Mutating a nanobody against PurS

The target is the bacterial phosphoribosylformylglycinamidine synthase subunit PurS.

Target sequence: MARVVVDVMLKPEILDPQGQAVANALPRLGVSGVESVRIGKRIEIDFAGDADLDRAREIADKLLANPVIEDFTVRVSDGDA

Starting nanobody, numbered sequentially along the chain: QVQLVESGGGLVQAGGSLKVSCAASGRTIKYMALAWFRQAPGKEREFVSGILNGGYAEYADSVKGRFTISRDNTKNTVSLQMDSLKPEDTAVYYCAAARRYYRLMSPEENYDYWGQGTQVTVSS

The predicted pose of the binder on its target:
Amino acid sequence: MARVVVDVMLKPEILDPQGQAVANALPRLGVSGVESVRIGKRIEIDFAGDADLDRAREIADKLLANPVIEDFTVRVSDGDA
Amino acid sequence: QVQLVESGGGLVQAGGSLKVSCAASGRTIKYMALAWFRQAPGKEREFVSGILNGGYAEYADSVKGRFTISRDNTKNTVSLQMDSLKPEDTAVYYCAAARRYYRLMSPEENYDYWGQGTQVTVSS
């Protein structure tokens, strides 16, 4: 079994309302010095055999990320941990 | 830690062919995105071609149809077959690898490991 991790984030130029809401709440909780918060998704794909980066890229490109507003990254998990 | 060593560079006449190879040691590159970049004198390093572990590949427009990237995960190598060479292909060719990839055709900053390069010279 091999795990591939896909991270999906909004492109930097796209406003992130959820991240903005978190950042705006931090001063009331006594947290200072935070300039921004951005929130994305981590997707874990477990392959029965070897990690298939080609398939993981295809899944991310077609189903996990909207290419107009989002970027994604793909990696094999270091997750022997 | 990954050490990448390129080989196979040389002098070739325009219209000729050459194959450059990159061998990795220290760690398997089986699950890494692999790429070739090149840098001509006085120019910035530019993407040439990249490949994922199952064979999905991308090519810069300037080399499509002439260059073919391949990898051998068992031998821990990646190669670039360069056909129909032009003087404009003259450059130092660098092997690169990334644990995390965004897109194969990416700026050099997205690649984690680099070889020292092999010179390819195409004479007119």
């Amino acid at each position: 079994m091999a795990r591939v991790v896909v991270d999906v984030m909004l492109k930097p130029e796209i406003l992130d309302p959820q991240g903005q809401a978190v950042a705006n709440a931090l001063p009331r909780l006594g947290v200072s010095g935070v300039e921004s918060v951005r929130i994305g998704k981590r997707i874990e794909i477990d392959f029965a055999g070897d990690a298939d980066l080609d398939r993981a890229r295809e899944i991310a490109d077609k189903l996990l990320a909207n290419p107009v507003i989002e970027d994604f990254t793909v990696r094999v998990s270091d997750g022997d941990a | 830690q990954v050490q990448l060593v390129e080989s196979g560079g040389g002098l070739v006449q325009a219209g000729g062919s050459l194959k450059v190879s990159c061998a990795a040691s220290g760690r398997t590159i089986k699950y890494m995105a692999l790429a070739w970049f090149r840098q001509a004198p006085g120019k910035e390093r530019e993407f040439v071609s990249g490949i994922l572990n199952g064979g999905y590949a991308e090519y810069a427009d300037s080399v499509k149809g002439r260059f073919t990237i391949s990898r051998d995960n068992t031998k821990n190598t990646v190669s670039l077959q360069m056909d129909s060479l032009k003087p404009e292909d003259t450059a130092v060719y660098y092997c690169a690898a990334a644990r995390r990839y965004y897109r194969l055709m990416s700026p050099e900053e997205n690649y984690d490991y680099w070889g020292q390069g092999t010179q390819v010279t195409v004479s007119s």

All structures and effects on binding here are computed predictions, not measurements.

Step 1. Does Leu52Tyr + Asn53Trp in the binder's CDR2 leave the target more firmly bound than the starting design does?

Prediction: No, less firmly. Leu52 packed against target Asp54 and Arg57, while Asn53 hydrogen-bonded to the backbone of target Ala51 and Leu53. The variant cannot be placed reliably, perhaps because two large rings crowd this spot.

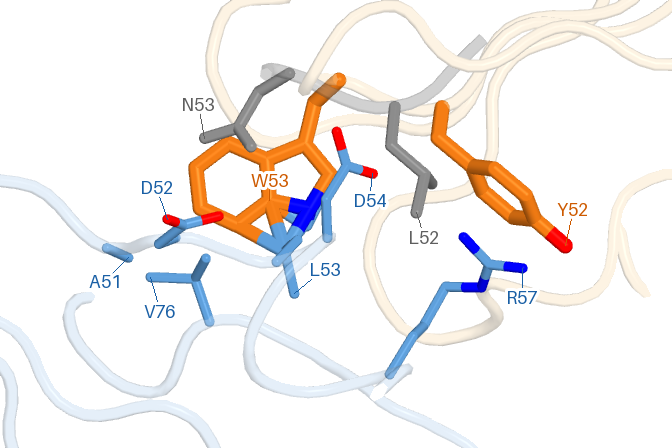
Asn53Trp + Leu52Tyr near target Ala51, Leu53, Asp54 and Arg57, with old side chains gray, new ones orange and target residues blue. Only one of the repeated predictions is pictured each time, with dashes for its possible hydrogen bonds; the text counts only contacts that most of the models share.

Step 2. Is Asn53Phe + Tyr101Phe a good or bad idea for binding?

Prediction: Bad; binding drops. Binder Asn53 and CDR3's Tyr101 both hydrogen-bonded to the backbone of target Leu53, which phenylalanine side chains cannot do. No dependable pose emerges, and either mutation could be responsible.

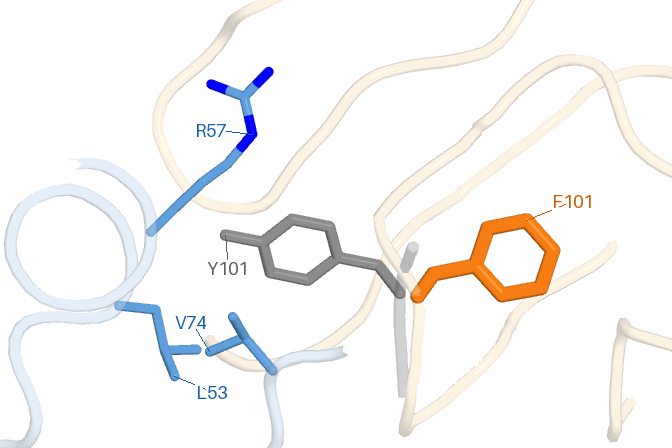
Tyr101Phe beside target Leu53, Arg57 and Val74.

Step 3. Is binding lower or higher after Tyr56Leu + Arg100Lys?

Prediction: Lower. Binder Tyr56 rested on target Asp54 and Arg57, and Arg100 on target Thr73 and Arg75. Lysine keeps a positive charge near that arginine with less packing surface, but the uncertain pose leaves the cause open.

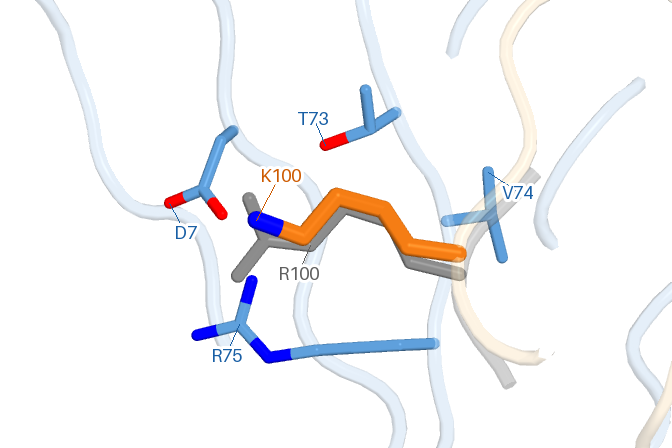
Arg100Lys beside target Asp7, Thr73 and Arg75.

Step 4. Would Arg100His alone outcompete the current lead, still the starting design?

Prediction: No, it would plausibly lose. Histidine is mostly uncharged and should ease repulsion from target Arg75, yet no convincing complex forms. Removing the charge is apparently not enough.

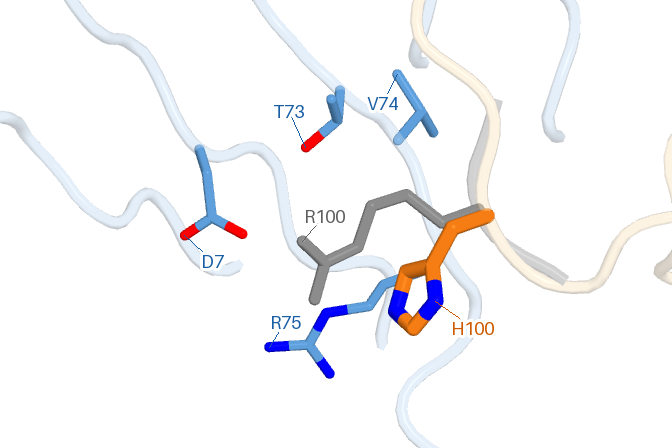
Arg100His beside target Thr73, Val74 and Arg75.

Step 5. Does Tyr101Phe + Leu104Asp in CDR3 hold the target more firmly than the current lead?

Prediction: Yes, far more firmly, and it becomes the lead. Binder Phe101 gives up the hydroxyl's hydrogen bond, keeps its backbone bond to target Val74, and packs against target Leu53, Arg57 and Val74. Binder Arg103 gains a salt bridge to target Asp61 and packing on Pro67, though binder Arg99 loses its bridge to target Asp78.

Binder position 104 makes no lasting contact as either residue. The loop may settle differently, but neither mutation can take sole credit.

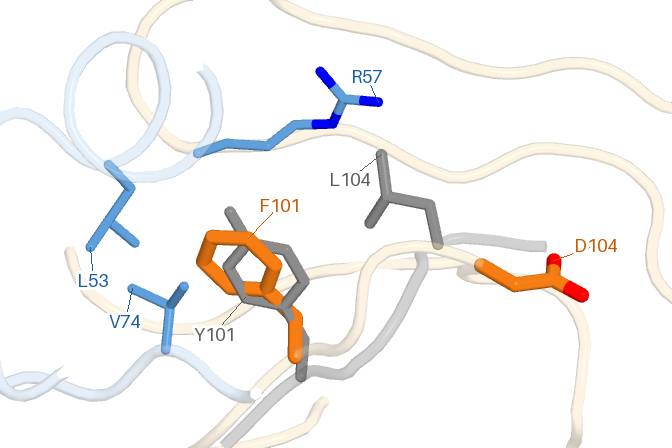
Tyr101Phe + Leu104Asp with target Leu53, Arg57 and Val74.

Step 6. Leu52Asp + Arg99Lys: good or bad for binding?

Prediction: Bad; binding drops sharply, leaving no trustworthy pose. Binder Arg99 only grazed the target, whereas Leu52 lay against target Leu53, Asp54 and Arg57. The likelier problem is replacing that nonpolar contact with a negative charge beside target Asp54.

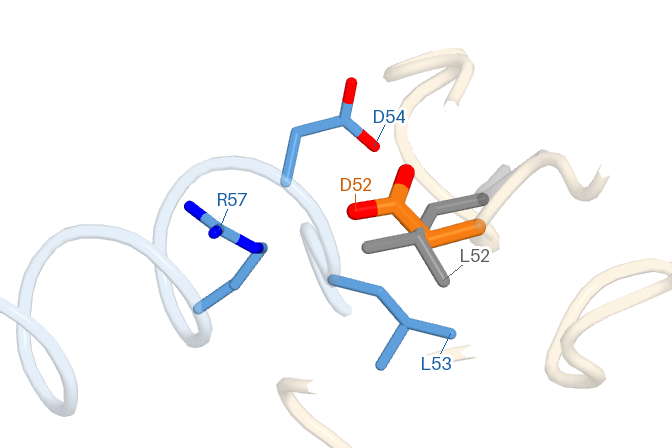
Leu52Asp, overlaid on the earlier design's pose, near target Leu53, Asp54 and Arg57.

Step 7. Is binding lower or higher after Arg103Ile?

Prediction: Much lower. Despite lying near the target's positive Lys11, binder Arg103 formed salt bridges with target Asp61 and Asp71, hydrogen-bonded to the Glu70 backbone, and packed on Pro67 and Phe72. Isoleucine touches target Arg57, Asp61 and Phe72 but cannot supply those polar bonds, which probably explains the loss.

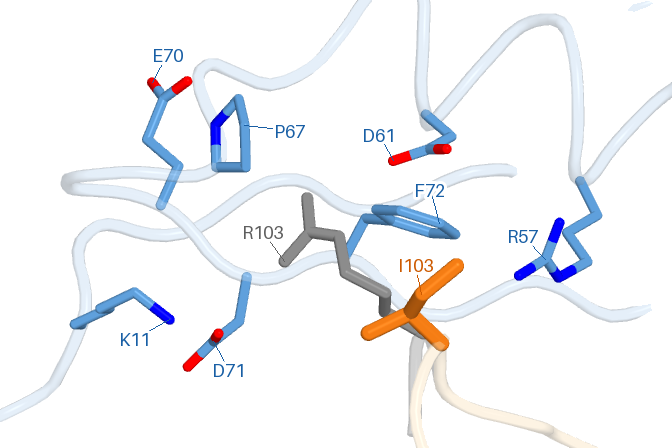
Arg103Ile among target Arg57, Asp61, Glu70, Asp71 and Phe72.

Step 8. Would Arg103Met outcompete the current lead?

Prediction: No, it would lose by a wide margin. The long, flexible methionine preserves packing on target Pro67 and Phe72, but the salt bridges and the bond to target Glu70 disappear. Packing alone seems insufficient here.

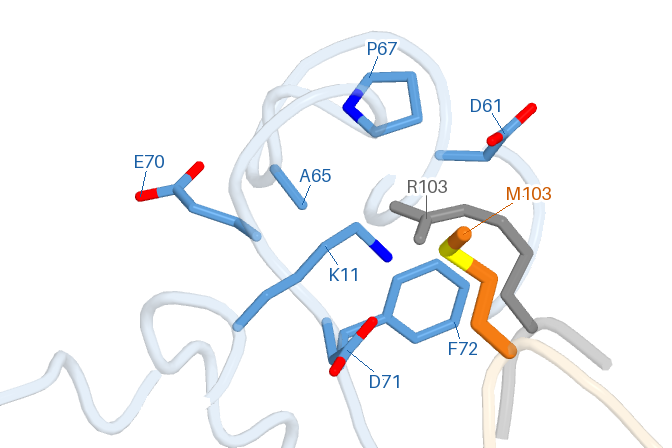
Arg103Met among target Asp61, Pro67, Asp71 and Phe72.

Step 9. Does Glu58Ala in CDR2 leave the target more firmly bound?

Prediction: No, about as firmly, so the lead keeps Glu58. The glutamate only brushed target Arg57, and alanine makes no steady contact, suggesting there was little to lose.

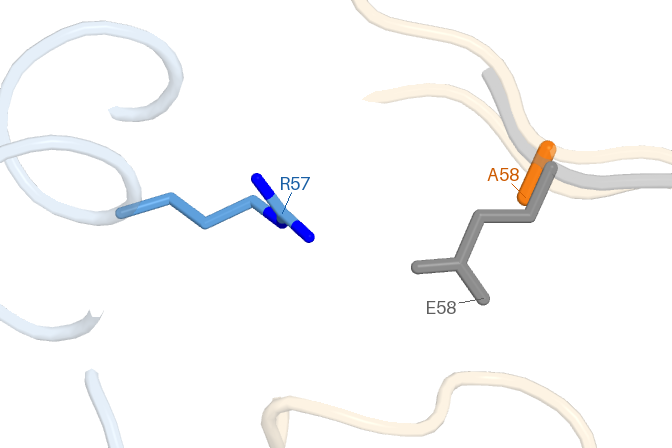
Glu58Ala near target Arg57.

Step 10. Is Phe101Leu + Arg103Phe a good or bad idea?

Prediction: Bad; binding falls steeply and the pose becomes uncertain. The binder loses both the ring that lay against target Leu53, Arg57 and Val74 and the charge that paired with target Asp61 and Asp71. Steps 7 and 8 suggest losing Arg103 would suffice, so this says little about Leu101.

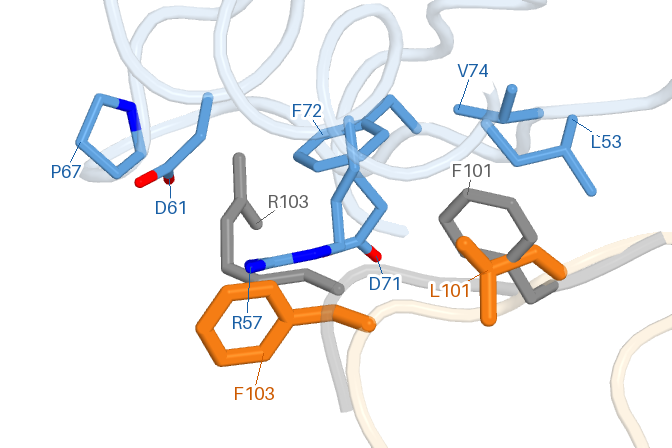
Arg103Phe + Phe101Leu with target Leu53, Arg57, Asp61, Asp71 and Val74.

Step 11. Is binding lower or higher after Phe101Val?

Prediction: Higher, and Val101 is carried forward. Valine no longer packs on target Val74 but keeps the backbone bond to it and still touches target Leu53 and Arg57. Binder Tyr31 now reaches target Leu53, binder Arg100 regains target Thr73, and binder Arg103 adds a backbone bond to target Arg57.

A smaller side chain may let its neighbors settle better, although binder Leu52 loses contact with target Leu53 and binder Tyr56 loses a hydrogen bond to target Arg57.

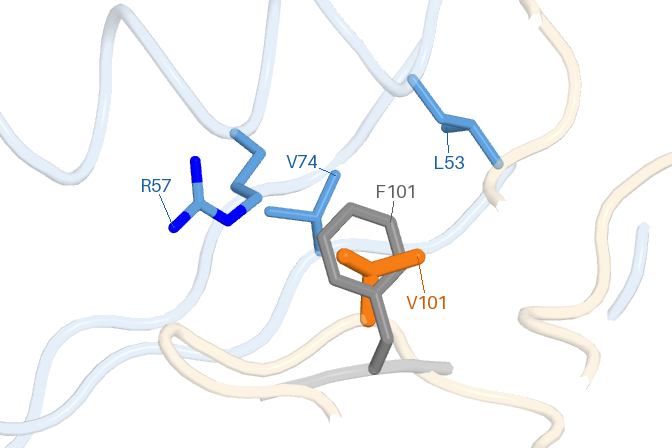
Phe101Val beside target Leu53, Arg57 and Val74.

Step 12. Would Arg99Tyr + Arg100Gln outcompete the current lead?

Prediction: No, it would plausibly lose. Binder position 99 hardly meets the target as either residue. Gln100 escapes repulsion from target Arg75 and still packs on it, but forfeits arginine's salt bridge to target Asp7 and contact with Thr73. Binder Tyr31 also loses some packing, so the cost may be spread around.

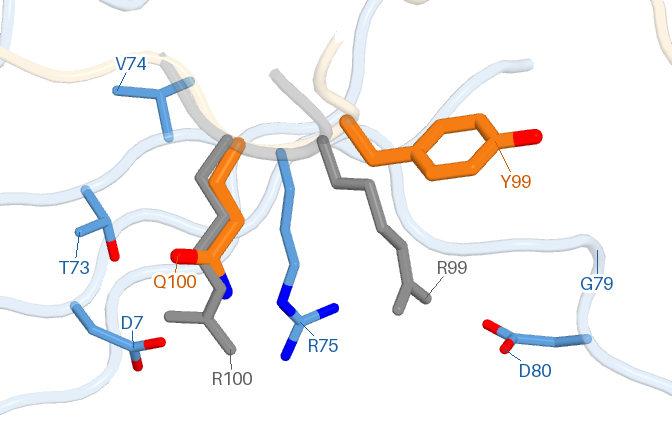
Arg100Gln + Arg99Tyr near target Asp7, Thr73, Val74 and Arg75.

Step 13. Does Gly54Arg + Tyr102Val hold the target more firmly?

Prediction: No, about as firmly, and the lead is unchanged. Binder Arg54 keeps glycine's backbone bond to target Asp54 and lies against target Asp52 and Asp54 without forming a salt bridge. Binder Val102 touches target Thr73 as tyrosine did. Both positions look tolerant, unless their effects cancel.

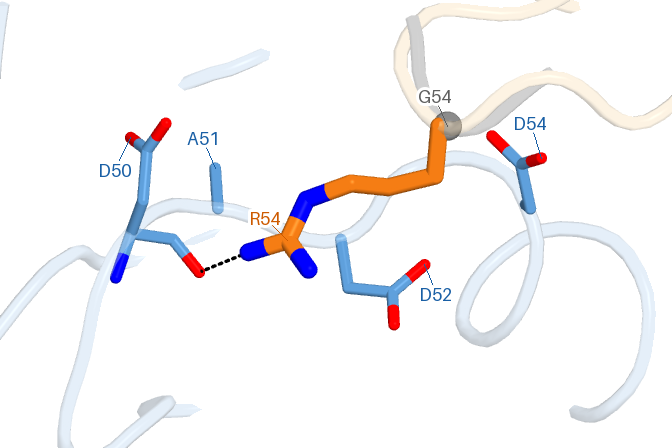
Gly54Arg near target Asp52 and Asp54.

Step 14. Tyr56Ile + Arg100Leu: good or bad for binding?

Prediction: Good; affinity rises and both mutations enter the lead. Binder Ile56 still packs on target Asp54, though without the backbone bond. Binder Leu100 gives up the bridge to target Asp7 but covers Thr73 and Arg75 with no charge repulsion. Binder Leu52 regains target Leu53, while binder Val101 shifts from target Leu53 to Val74.

Since variants with histidine, lysine and glutamine at 100 fared worse, nonpolar packing may be what suits this strand. Ile56's share cannot be separated, however.

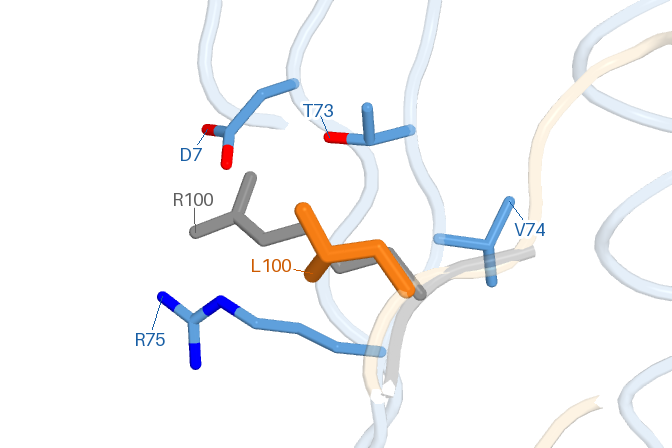
Arg100Leu beside target Asp7, Thr73 and Arg75.

Step 15. Is binding lower or higher after Leu52Glu?

Prediction: Much lower, with no reliable pose. Binder Leu52 packed along target Leu53, Asp54 and Arg57. This lone mutation supports the reading of step 6: an acid probably sacrifices that packing and is repelled by target Asp54, despite the nearby arginine.

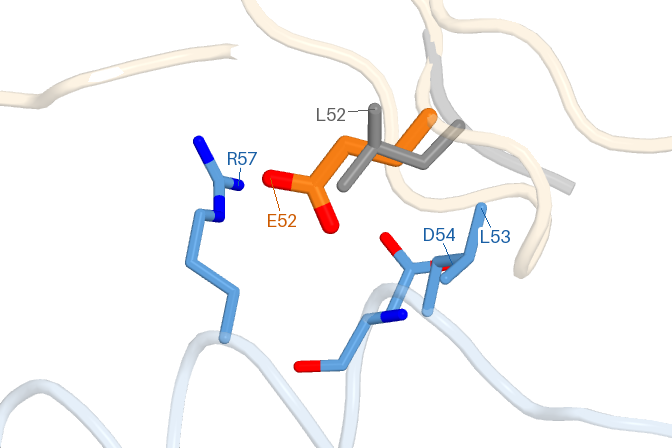
Leu52Glu, overlaid on the earlier design's pose, near target Leu53, Asp54 and Arg57.

Step 16. Would Gly54Arg + Arg103Trp outcompete the current lead?

Prediction: No, it would fall far behind. Binder Arg54 makes the same contacts as in step 13, which points suspicion at Trp103. That ring leans on target Asp61 and Phe72 but retains none of arginine's salt bridges or hydrogen bonds.

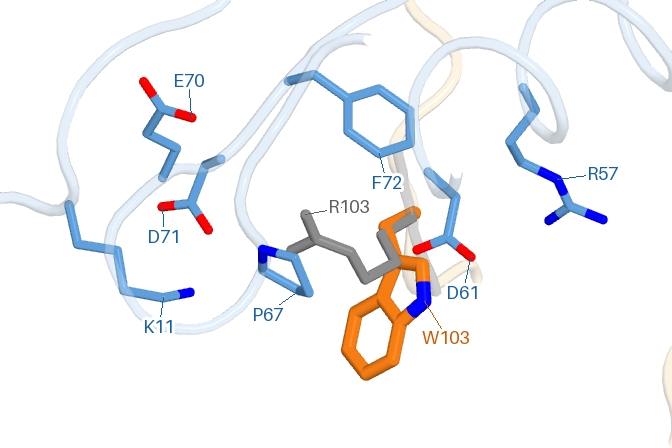
Arg103Trp among target Asp61, Pro67, Glu70, Asp71 and Phe72.

Step 17. Does Lys30Asn + Arg103Lys leave the target more firmly bound?

Prediction: No, far less firmly. In CDR1, Asn30 loses lysine's salt bridge to target Asp50, and neighboring Tyr31 loses some packing. Binder Lys103 still pairs with target Asp61 but misses Asp71, Pro67 and the Glu70 backbone. Arginine's forked tip probably serves more partners than lysine's single amine can, though both mutations may contribute.

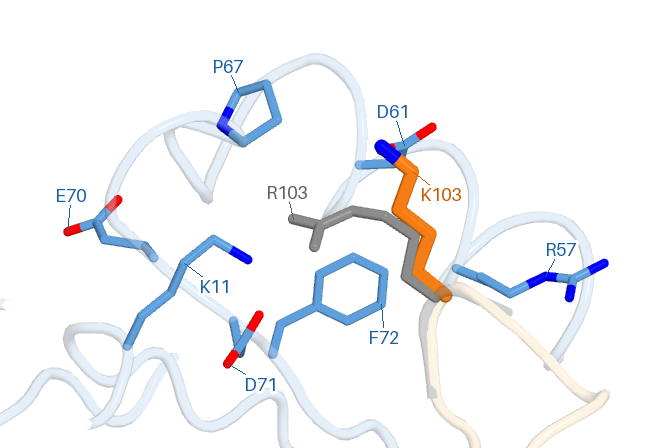
Arg103Lys among target Asp61, Pro67, Glu70 and Asp71.

Step 18. Is Arg27Ser + Leu52His a good or bad idea?

Prediction: Bad; binding drops heavily and the binder cannot be placed with confidence. Binder Arg27 had no steady contact, so the likelier cause is a polar ring replacing leucine against target Leu53, Asp54 and Arg57.

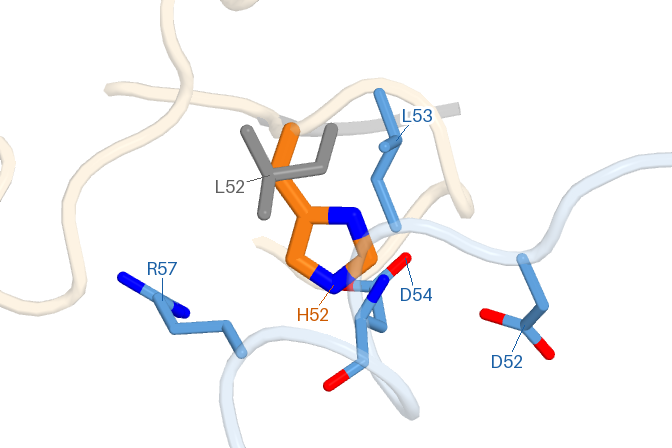
Leu52His, overlaid on the earlier design's pose, near target Leu53, Asp54 and Arg57.

The best design overall comes from step 14 and carries Tyr56Ile + Arg100Leu + Tyr101Val + Leu104Asp. It is predicted to bind far better than the start, with a confidently modelled interface.

Final sequence: QVQLVESGGGLVQAGGSLKVSCAASGRTIKYMALAWFRQAPGKEREFVSGILNGGIAEYADSVKGRFTISRDNTKNTVSLQMDSLKPEDTAVYYCAAARLVYRDMSPEENYDYWGQGTQVTVSS

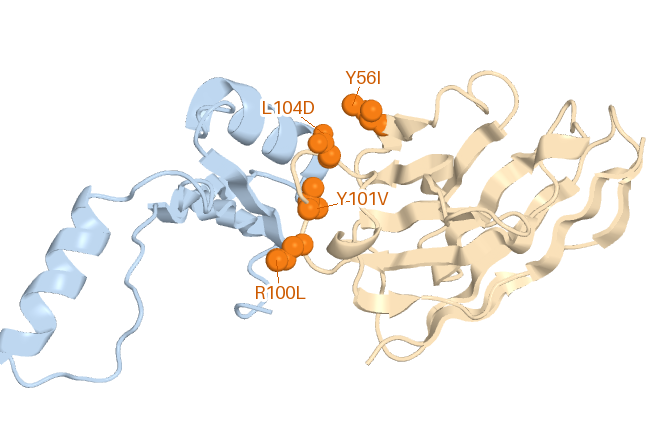
The whole final complex, with the target pale blue, the binder pale orange and side chains that differ from the start as orange spheres.

The predictions favor a binder that spans the target's helix from Leu53 to Asp61 and its strand from Glu70 to Val76. Above all, they favor arginine at binder position 103, bridging target Asp61 and Asp71, and leucine at 52, lying along the helix. Every variant replacing either fared worse, so avoid nonpolar, aromatic or lysine substitutes at 103, and acids or rings at 52.

They also favor compact valine at binder position 101, backbone-bonded to target Val74, and leucine over the polar residues tried at 100, facing target Thr73 and Arg75. Leu100 and Ile56 are supported only as a pair, and Asp104 was never tested alone. Binder Lys30, Tyr31 and Asn53 hold the target's Asp50 to Leu53 stretch and look worth keeping, though none was mutated singly. Binder positions 54, 58 and 102 appear to have the most freedom.